Antibody recognition of a glutamate-rich helical surface on ketol-acid reductoisomerase

A surface crowded with glutamates is difficult to bind, because each buried carboxylate loses water that the partner must replace. Such a site lay on two helices and their connecting turn in the C-terminal knotted domain of ketol-acid reductoisomerase from Methanosphaerula palustris.

The target sequence was: TFREETETDLFGEQAVLCGGVTSLIKAGFETLVDAGYAPEMAYLEVLHEMKLIVDMIYEGGFTNMRDSISNTALYGDLTRGPRVIGEDSRIAMEEILEEIQNGEFAREWMLENIVNRPVFTALKRNDEEHLLEEVGAEIRGLMPQF

The starting antibody Fv was: VH: QVQLQESGPGLVKPSETLSLTCTVSGFPVNGHIWHWVRQAPGKGLEWLGVIYPSGIADYNTPFTSRLTISVDTSKNQFSLKLSSVTAADTAVYYCARSPPSGFSHWGQGTLVTVSS VL: EIVLTQSPDFQSVTPKEKVTITCRASQSVSRYLHWYQQKPDQSPKLLIKHATTLLSGIPSRFSGSGSGTDFTLTINSLEAEDAATYYCQQNSLGTYTFGQGTKLEIK

The two are predicted to dock like this:
Amino acid sequence: TFREETETDLFGEQAVLCGGVTSLIKAGFETLVDAGYAPEMAYLEVLHEMKLIVDMIYEGGFTNMRDSISNTALYGDLTRGPRVIGEDSRIAMEEILEEIQNGEFAREWMLENIVNRPVFTALKRNDEEHLLEEVGAEIRGLMPQF
Amino acid sequence: QVQLQESGPGLVKPSETLSLTCTVSGFPVNGHIWHWVRQAPGKGLEWLGVIYPSGIADYNTPFTSRLTISVDTSKNQFSLKLSSVTAADTAVYYCARSPPSGFSHWGQGTLVTVSS
Amino acid sequence: EIVLTQSPDFQSVTPKEKVTITCRASQSVSRYLHWYQQKPDQSPKLLIKHATTLLSGIPSRFSGSGSGTDFTLTINSLEAEDAATYYCQQNSLGTYTFGQGTKLEIK
């Protein structure tokens, strides 16, 4: 139904495709930078190469991607991935879905719009000013088109 | 294990501002939905308002002009301020967590008396 | 505004009897109706969420039914410790309201 399509589209965008992916990338970037690694290295290792991984999954699923990486990478993939996205993340996803289903997300957004989006604007600006974005712009400017 | 604890003055003079804080233990306040509920002596439960993960609040209609709910992530707390109080605002005040349906966790409640 | 009306306001009941409390919503709240128990000088305790789901640690003599506008809380064999006030509460469409309460007393 239209309702089911709308609810699943919102959930997918919020929890996985946009919200989940960008939060994961930022967390990885921040972890490496806070540990003293060069921001450029953190960007390349955590974000830039994401496209290659996603393309492999798109072409032939998880099997294709995992056949295309080393056994060391595969071991880490299978053992560390669930530690990063574990039970707490699953619970958060369930809560996010119910906020969509019960109308709380829509009401929150309506209230935000009524006051001309001050929180949305602040969050968007903070994201645009993140070191990840500054580093990314520099690296994209140095790379051949791919 | 999530624990909520209300704190604040138990006595407030009429026309002043009632101010309460809920301290959250064992769970981050940031990114979650939090509520204030009150109960006048011998009466039923009355929902006051909610604060959403973004920091936006929504209030029960009678309180929209007098109530402010806010979050302090650095102290892992959320707070209530109710201005221009009268004797009718005497109640036990509860903070509560909604994940997101059903108030699964409640503070113990704190009695606030409005008296001259 | 969604109004929740409970029936009865008060009921005196004999131990071991079946008790039924109803909650009627002024418009549909789908499954987003929840039941609480409150004993004197205590915080409310969530018994049932989403109309029918019994929370962990709540005795199986409690059950909930209904959807939309008409909901029922049932205690199949009343125990003395069940003397309390019971509330329904809804959170449909980002709104929150409680019913007025139903007080159960023994005898």

All structures were predicted, and each outcome came from comparing modelled interfaces rather than from measurement. Antibody residues carry the prefix H: (heavy) or L: (light) and are numbered sequentially along each chain; unprefixed residues belong to the target.

The first mutant combined H:Y52F, H:S104E and L:L93F. H:Tyr52 had rested against Glu108, H:Ser104 had no stable contact, and L:Leu93 shared a backbone hydrogen bond with Asn102. By prediction, the mutant probably bound less avidly than the starting design, which remained the current lead. H:Phe52 added Leu111 and L:Phe93 reached Gly103 and Arg107, but H:Ile33 left Glu99, perhaps offsetting these gains.

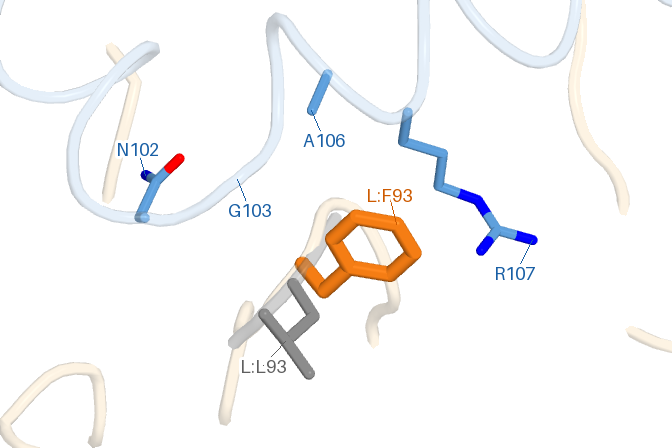
L:L93F is shown with the old side chain gray, the new one orange, and target Asn102, Gly103 and Arg107 blue. Only one of the repeated predictions is pictured each time, with dashes for its possible hydrogen bonds; some don't hold up in repeat predictions, and the text doesn't count them.

H:D58S replaced an aspartate that formed a salt bridge with Arg107 and lay against Leu111. The prediction was a far worse binder. No reliable pose emerged, suggesting that this charge pair helped to locate the antibody on an otherwise acidic surface.

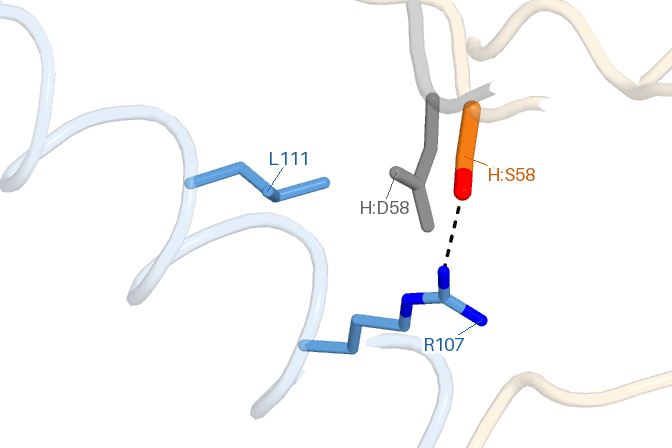
H:D58S is shown with Arg107 and Leu111.

H:I33H and L:Y32W altered an isoleucine touching Glu99 and a tyrosine touching Glu98 and Asn102. For this mutant the computed affinity improved, and it became the current lead. H:His33 kept Glu99 and hydrogen-bonded to Glu104, L:Trp32 extended its coverage to Gln101, and L:Asn91 gained a backbone hydrogen bond to Asn102. A donor among the carboxylates and a broader ring could each have helped.

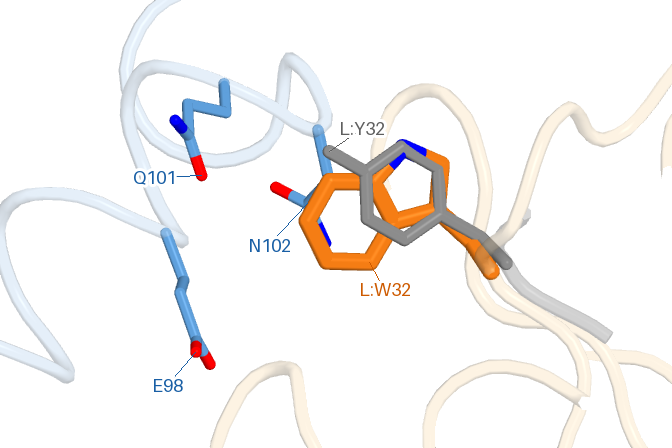
L:Y32W is shown with Glu98, Gln101 and Asn102.

H:H33R, L:N91R and L:L93E changed the histidine contacting Glu99 and Glu104 and both residues with backbone bonds to Asn102. Bearing these mutations, the antibody was expected to bind far less strongly. It could not be placed with confidence, so crowding by the two long arginines remained only a conjecture.

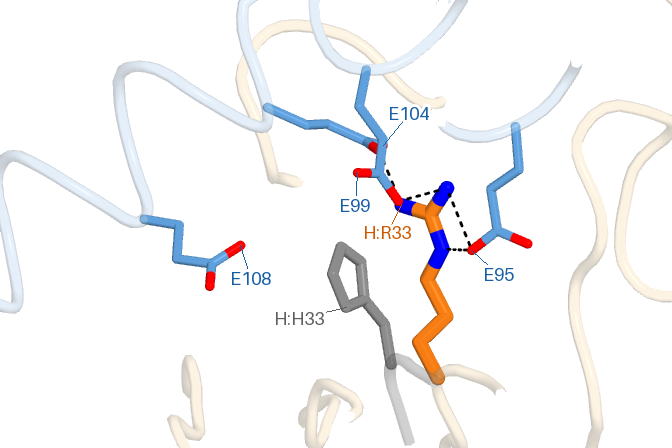
H:H33R is shown with Glu95, Glu99, Glu104 and Glu108.

H:Y52H, L:R31K and L:S92T replaced a tyrosine against Glu104 and Glu108, an arginine hydrogen-bonded to Gln101, and a serine grazing Asn102. When they were introduced, predicted binding improved slightly, and all three were carried forward. H:His52 hydrogen-bonded to Glu104, H:His33 switched its bond to Glu99, and L:Lys31 released Gln101. This trading of bonds may explain the small margin.

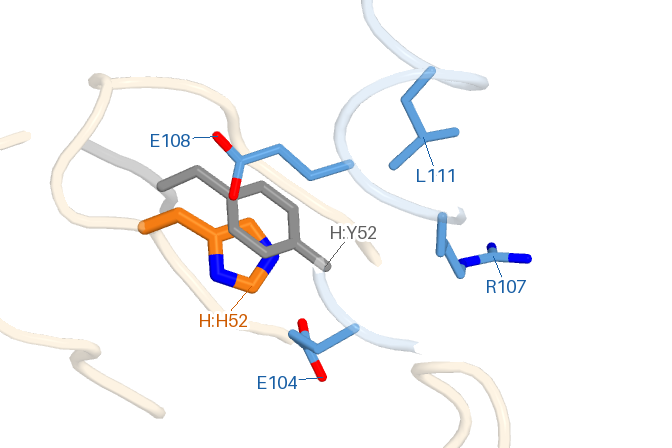
H:Y52H is shown with Glu104, Arg107, Glu108 and Leu111.

H:P100W replaced the CDR-H3 proline seated against Glu95, Glu98 and Glu99. The mutant was predicted to bind far less avidly than the current lead. Tryptophan kept those neighbours, reached Glu104 and hydrogen-bonded to Glu99, but L:Trp32 lost Glu98 and L:Tyr96 lost its hydrogen bond to Glu104. The larger ring apparently made its contacts at the light chain's expense.

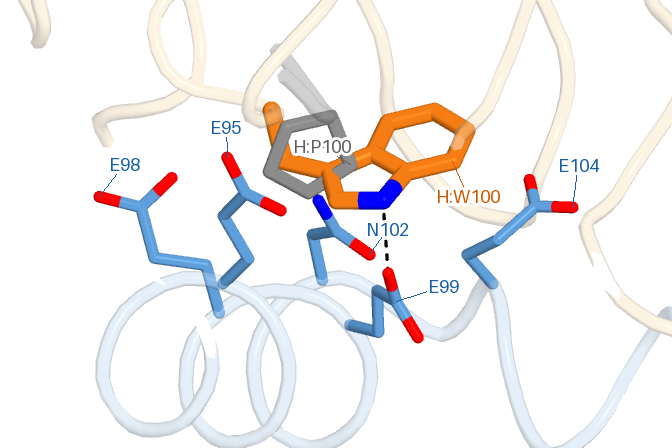
H:P100W is shown with Glu95, Glu98, Glu99 and Glu104.

H:H33R, H:D58L and L:L93E changed the partners of Glu99, Arg107 and Asn102, respectively. The result was modelled as a worse binder. H:Arg33 formed salt bridges with Glu98 and Glu99, and L:Glu93 added a backbone hydrogen bond to Arg107, while H:Leu58 touched Glu104 instead. The new charge pairs seemingly failed to repay the lost Arg107 salt bridge.

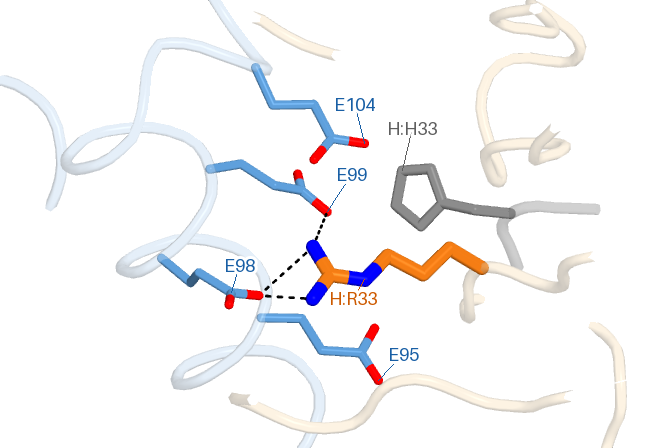
H:H33R is shown with Glu95, Glu98, Glu99 and Glu104.

L:H50R and L:L93E replaced a histidine hydrogen-bonded to Glu98 and the leucine whose backbone met Asn102. Predicted affinity held steady, and the current lead was retained. L:Arg50 formed a salt bridge with Glu98, perhaps worth no more than the hydrogen bond once water was displaced. L:Glu93 preserved the backbone bond.

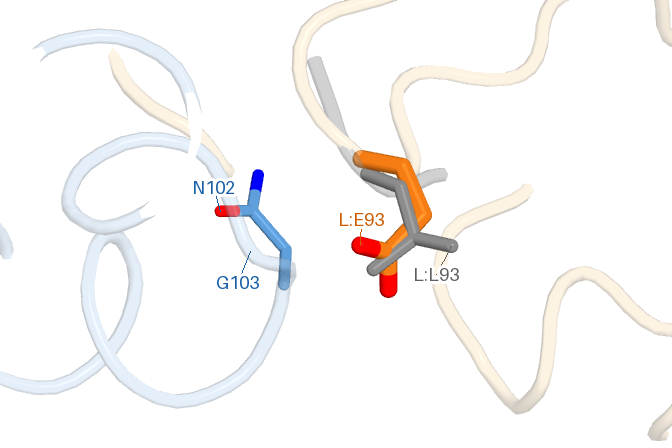
L:L93E is shown with Asn102 and Gly103.

H:H33N, H:I56N and H:P100Y altered the histidine on Glu99, an isoleucine against Glu108, Glu112 and Val119, and the proline on Glu95, Glu98 and Glu99. With these mutations, the antibody was computed to bind far less strongly. No dependable pose was found, although losing the fit of two nonpolar side chains was a plausible cause.

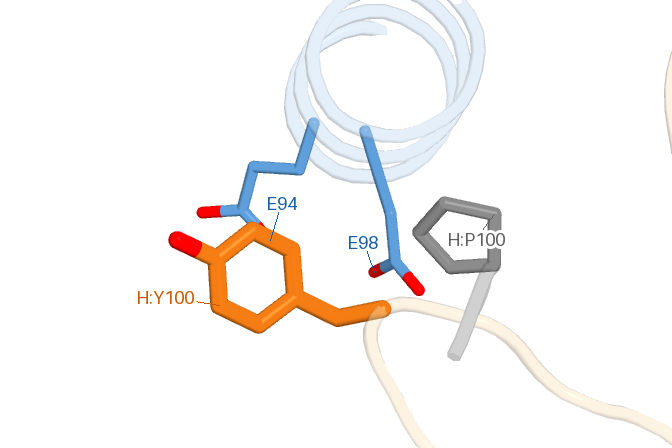
H:P100Y is shown with Glu94 and Glu98, with the old binder superimposed on the new pose.

H:S104D changed a CDR-H3 serine with no persistent target contact. On its introduction, predicted binding improved, and the mutant became the current lead. The aspartate likewise made no stable contact, but H:His32 gained a hydrogen bond to Glu95 and H:His33 regained one to Glu104, while H:Arg97 lost its salt bridge with Glu95. The benefit was presumably indirect, perhaps through loop conformation.

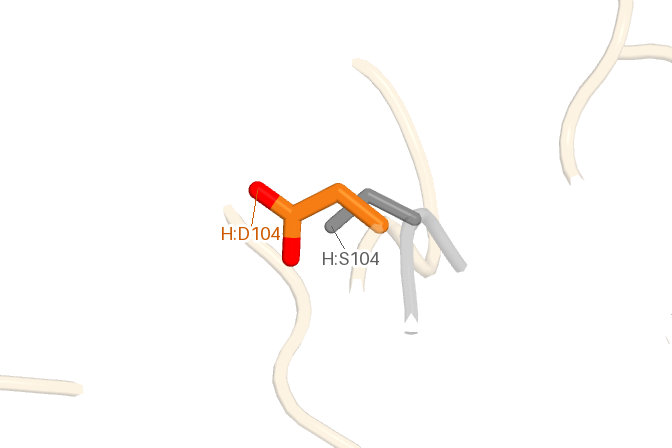
H:S104D is shown with no target residue near enough to draw.

H:P99Y replaced a proline resting on Glu95. This mutant was expected to bind far less avidly than the current lead. Tyrosine added contact with Ile91, but the bonds from H:His32 to Glu95 and from H:His33 to Glu104 disappeared, suggesting that the proline had maintained a favourable loop shape.

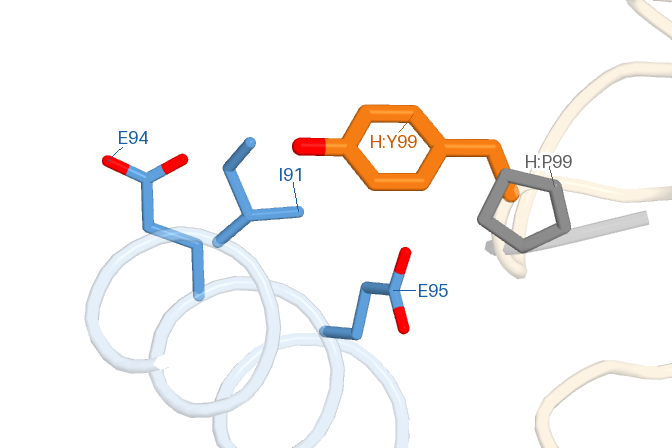
H:P99Y is shown with Ile91, Glu94 and Glu95.

L:H50K and L:L93N changed the histidine bonded to Glu98 and the backbone partner of Asn102. The change was predicted to be about neutral and was not kept. L:Lys50 formed a salt bridge with Glu98, and L:Asn93 retained the backbone bond, which apparently required no particular side chain.

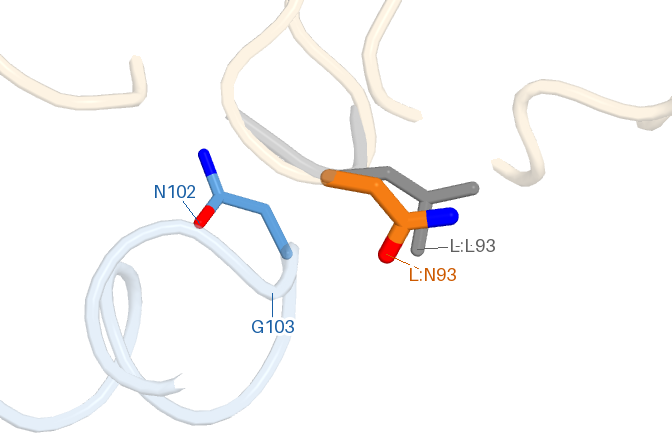
L:L93N is shown with Asn102 and Gly103.

H:P100R and H:G102Y replaced the proline against Glu95, Glu98 and Glu99 and a glycine without stable contact. For this mutant, computed affinity declined sharply. H:Arg100 formed salt bridges with Glu94 and Glu98 but left Glu99, H:Tyr102 found no partner, and H:His32 and L:Asn91 lost their hydrogen bonds. Complementary charge seemingly could not compensate for a disturbed fit.

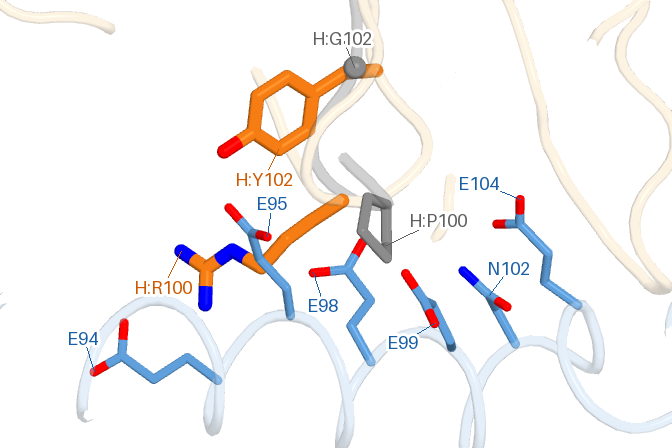
H:P100R and H:G102Y are shown with Glu94, Glu95, Glu98 and Glu99.

H:P100H and L:T92G altered the same proline and a threonine that only brushed Asn102. Bearing both, the antibody was predicted to bind far less strongly. H:His100 did not retain Glu99, both H:His32 and H:Pro99 lost Glu95, and L:Asn91 lost its bond to Asn102. Removal of the proline was the likelier cause, although the glycine could have contributed.

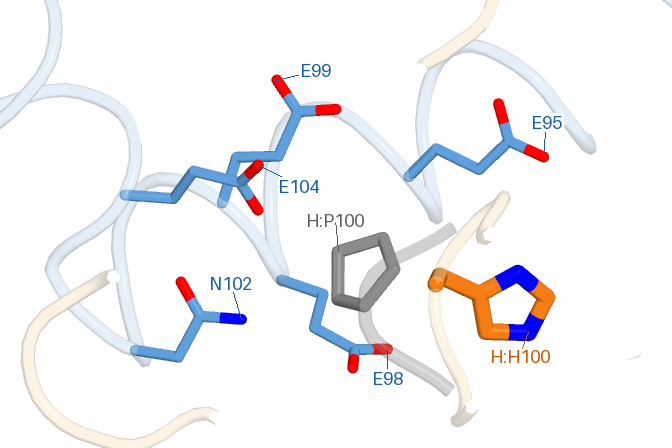
H:P100H is shown with Glu95, Glu98 and Glu99.

H:H33S and L:W32R replaced the histidine bridging Glu99 and Glu104 and the tryptophan covering Glu98, Gln101 and Asn102. When they entered the current lead, modelled binding declined steeply. No trustworthy pose remained, possibly because one or both rings had been needed to seat the antibody.

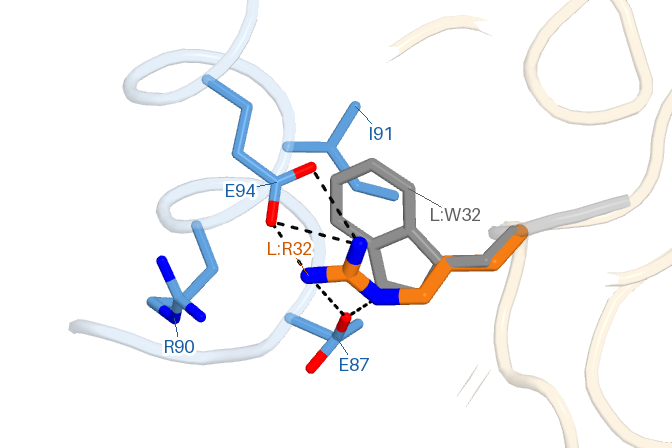
L:W32R is shown with Glu87, Arg90, Ile91 and Glu94, with the old binder superimposed on the new pose.

H:P99N exchanged the proline on Glu95 for a small polar residue. The mutant was predicted to bind less avidly than the current lead. H:Asn99 scarcely reached Glu95, and the same histidine bonds were lost as with tyrosine, pointing to the loss of proline's rigidity rather than to bulk alone.

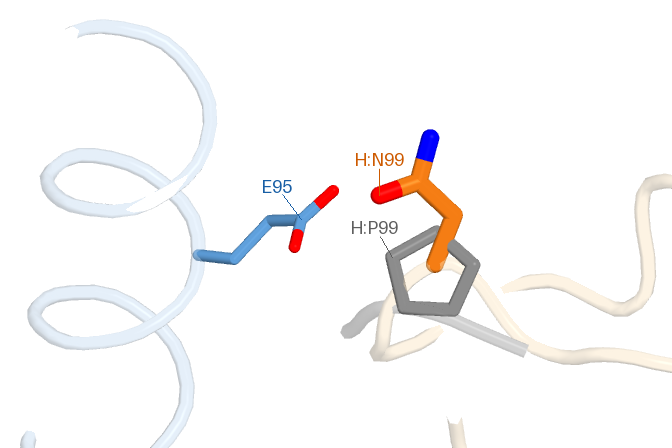
H:P99N is shown with Glu95.

The best design therefore carried H:I33H, H:Y52H, H:S104D, L:R31K, L:Y32W and L:S92T. Its interface was modelled with confidence, and it was predicted to bind far better than the starting antibody.

Its sequence was: VH: QVQLQESGPGLVKPSETLSLTCTVSGFPVNGHHWHWVRQAPGKGLEWLGVIHPSGIADYNTPFTSRLTISVDTSKNQFSLKLSSVTAADTAVYYCARSPPSGFDHWGQGTLVTVSS VL: EIVLTQSPDFQSVTPKEKVTITCRASQSVSKWLHWYQQKPDQSPKLLIKHATTLLSGIPSRFSGSGSGTDFTLTINSLEAEDAATYYCQQNTLGTYTFGQGTKLEIK

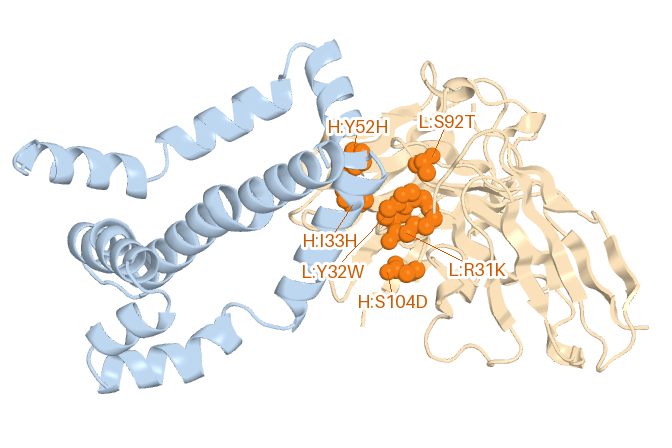
The final complex is shown with the target pale blue, the binder pale orange and the mutated side chains as orange spheres.

Overall, the predictions favoured meeting the glutamates with hydrogen-bond donors: H:His32 at Glu95, H:His33 at Glu99 and Glu104, L:His50 at Glu98, L:Tyr96 at Glu104 and H:Ser54 at Glu108. They favoured an acid at H:58 opposite Arg107, prolines at H:99 and H:100, and aspartate at H:104 behind the interface. Packing came from the broad ring of L:Trp32, together with H:His52 and H:Ile56, although none of these was varied alone. L:93 contributed through its backbone and appeared to tolerate polar side chains. Mutants with added salt bridges to the glutamates brought no predicted gain, and the changes to avoid were breaking the Arg107 pair, replacing either proline, or removing the rings at H:33 and L:32 together.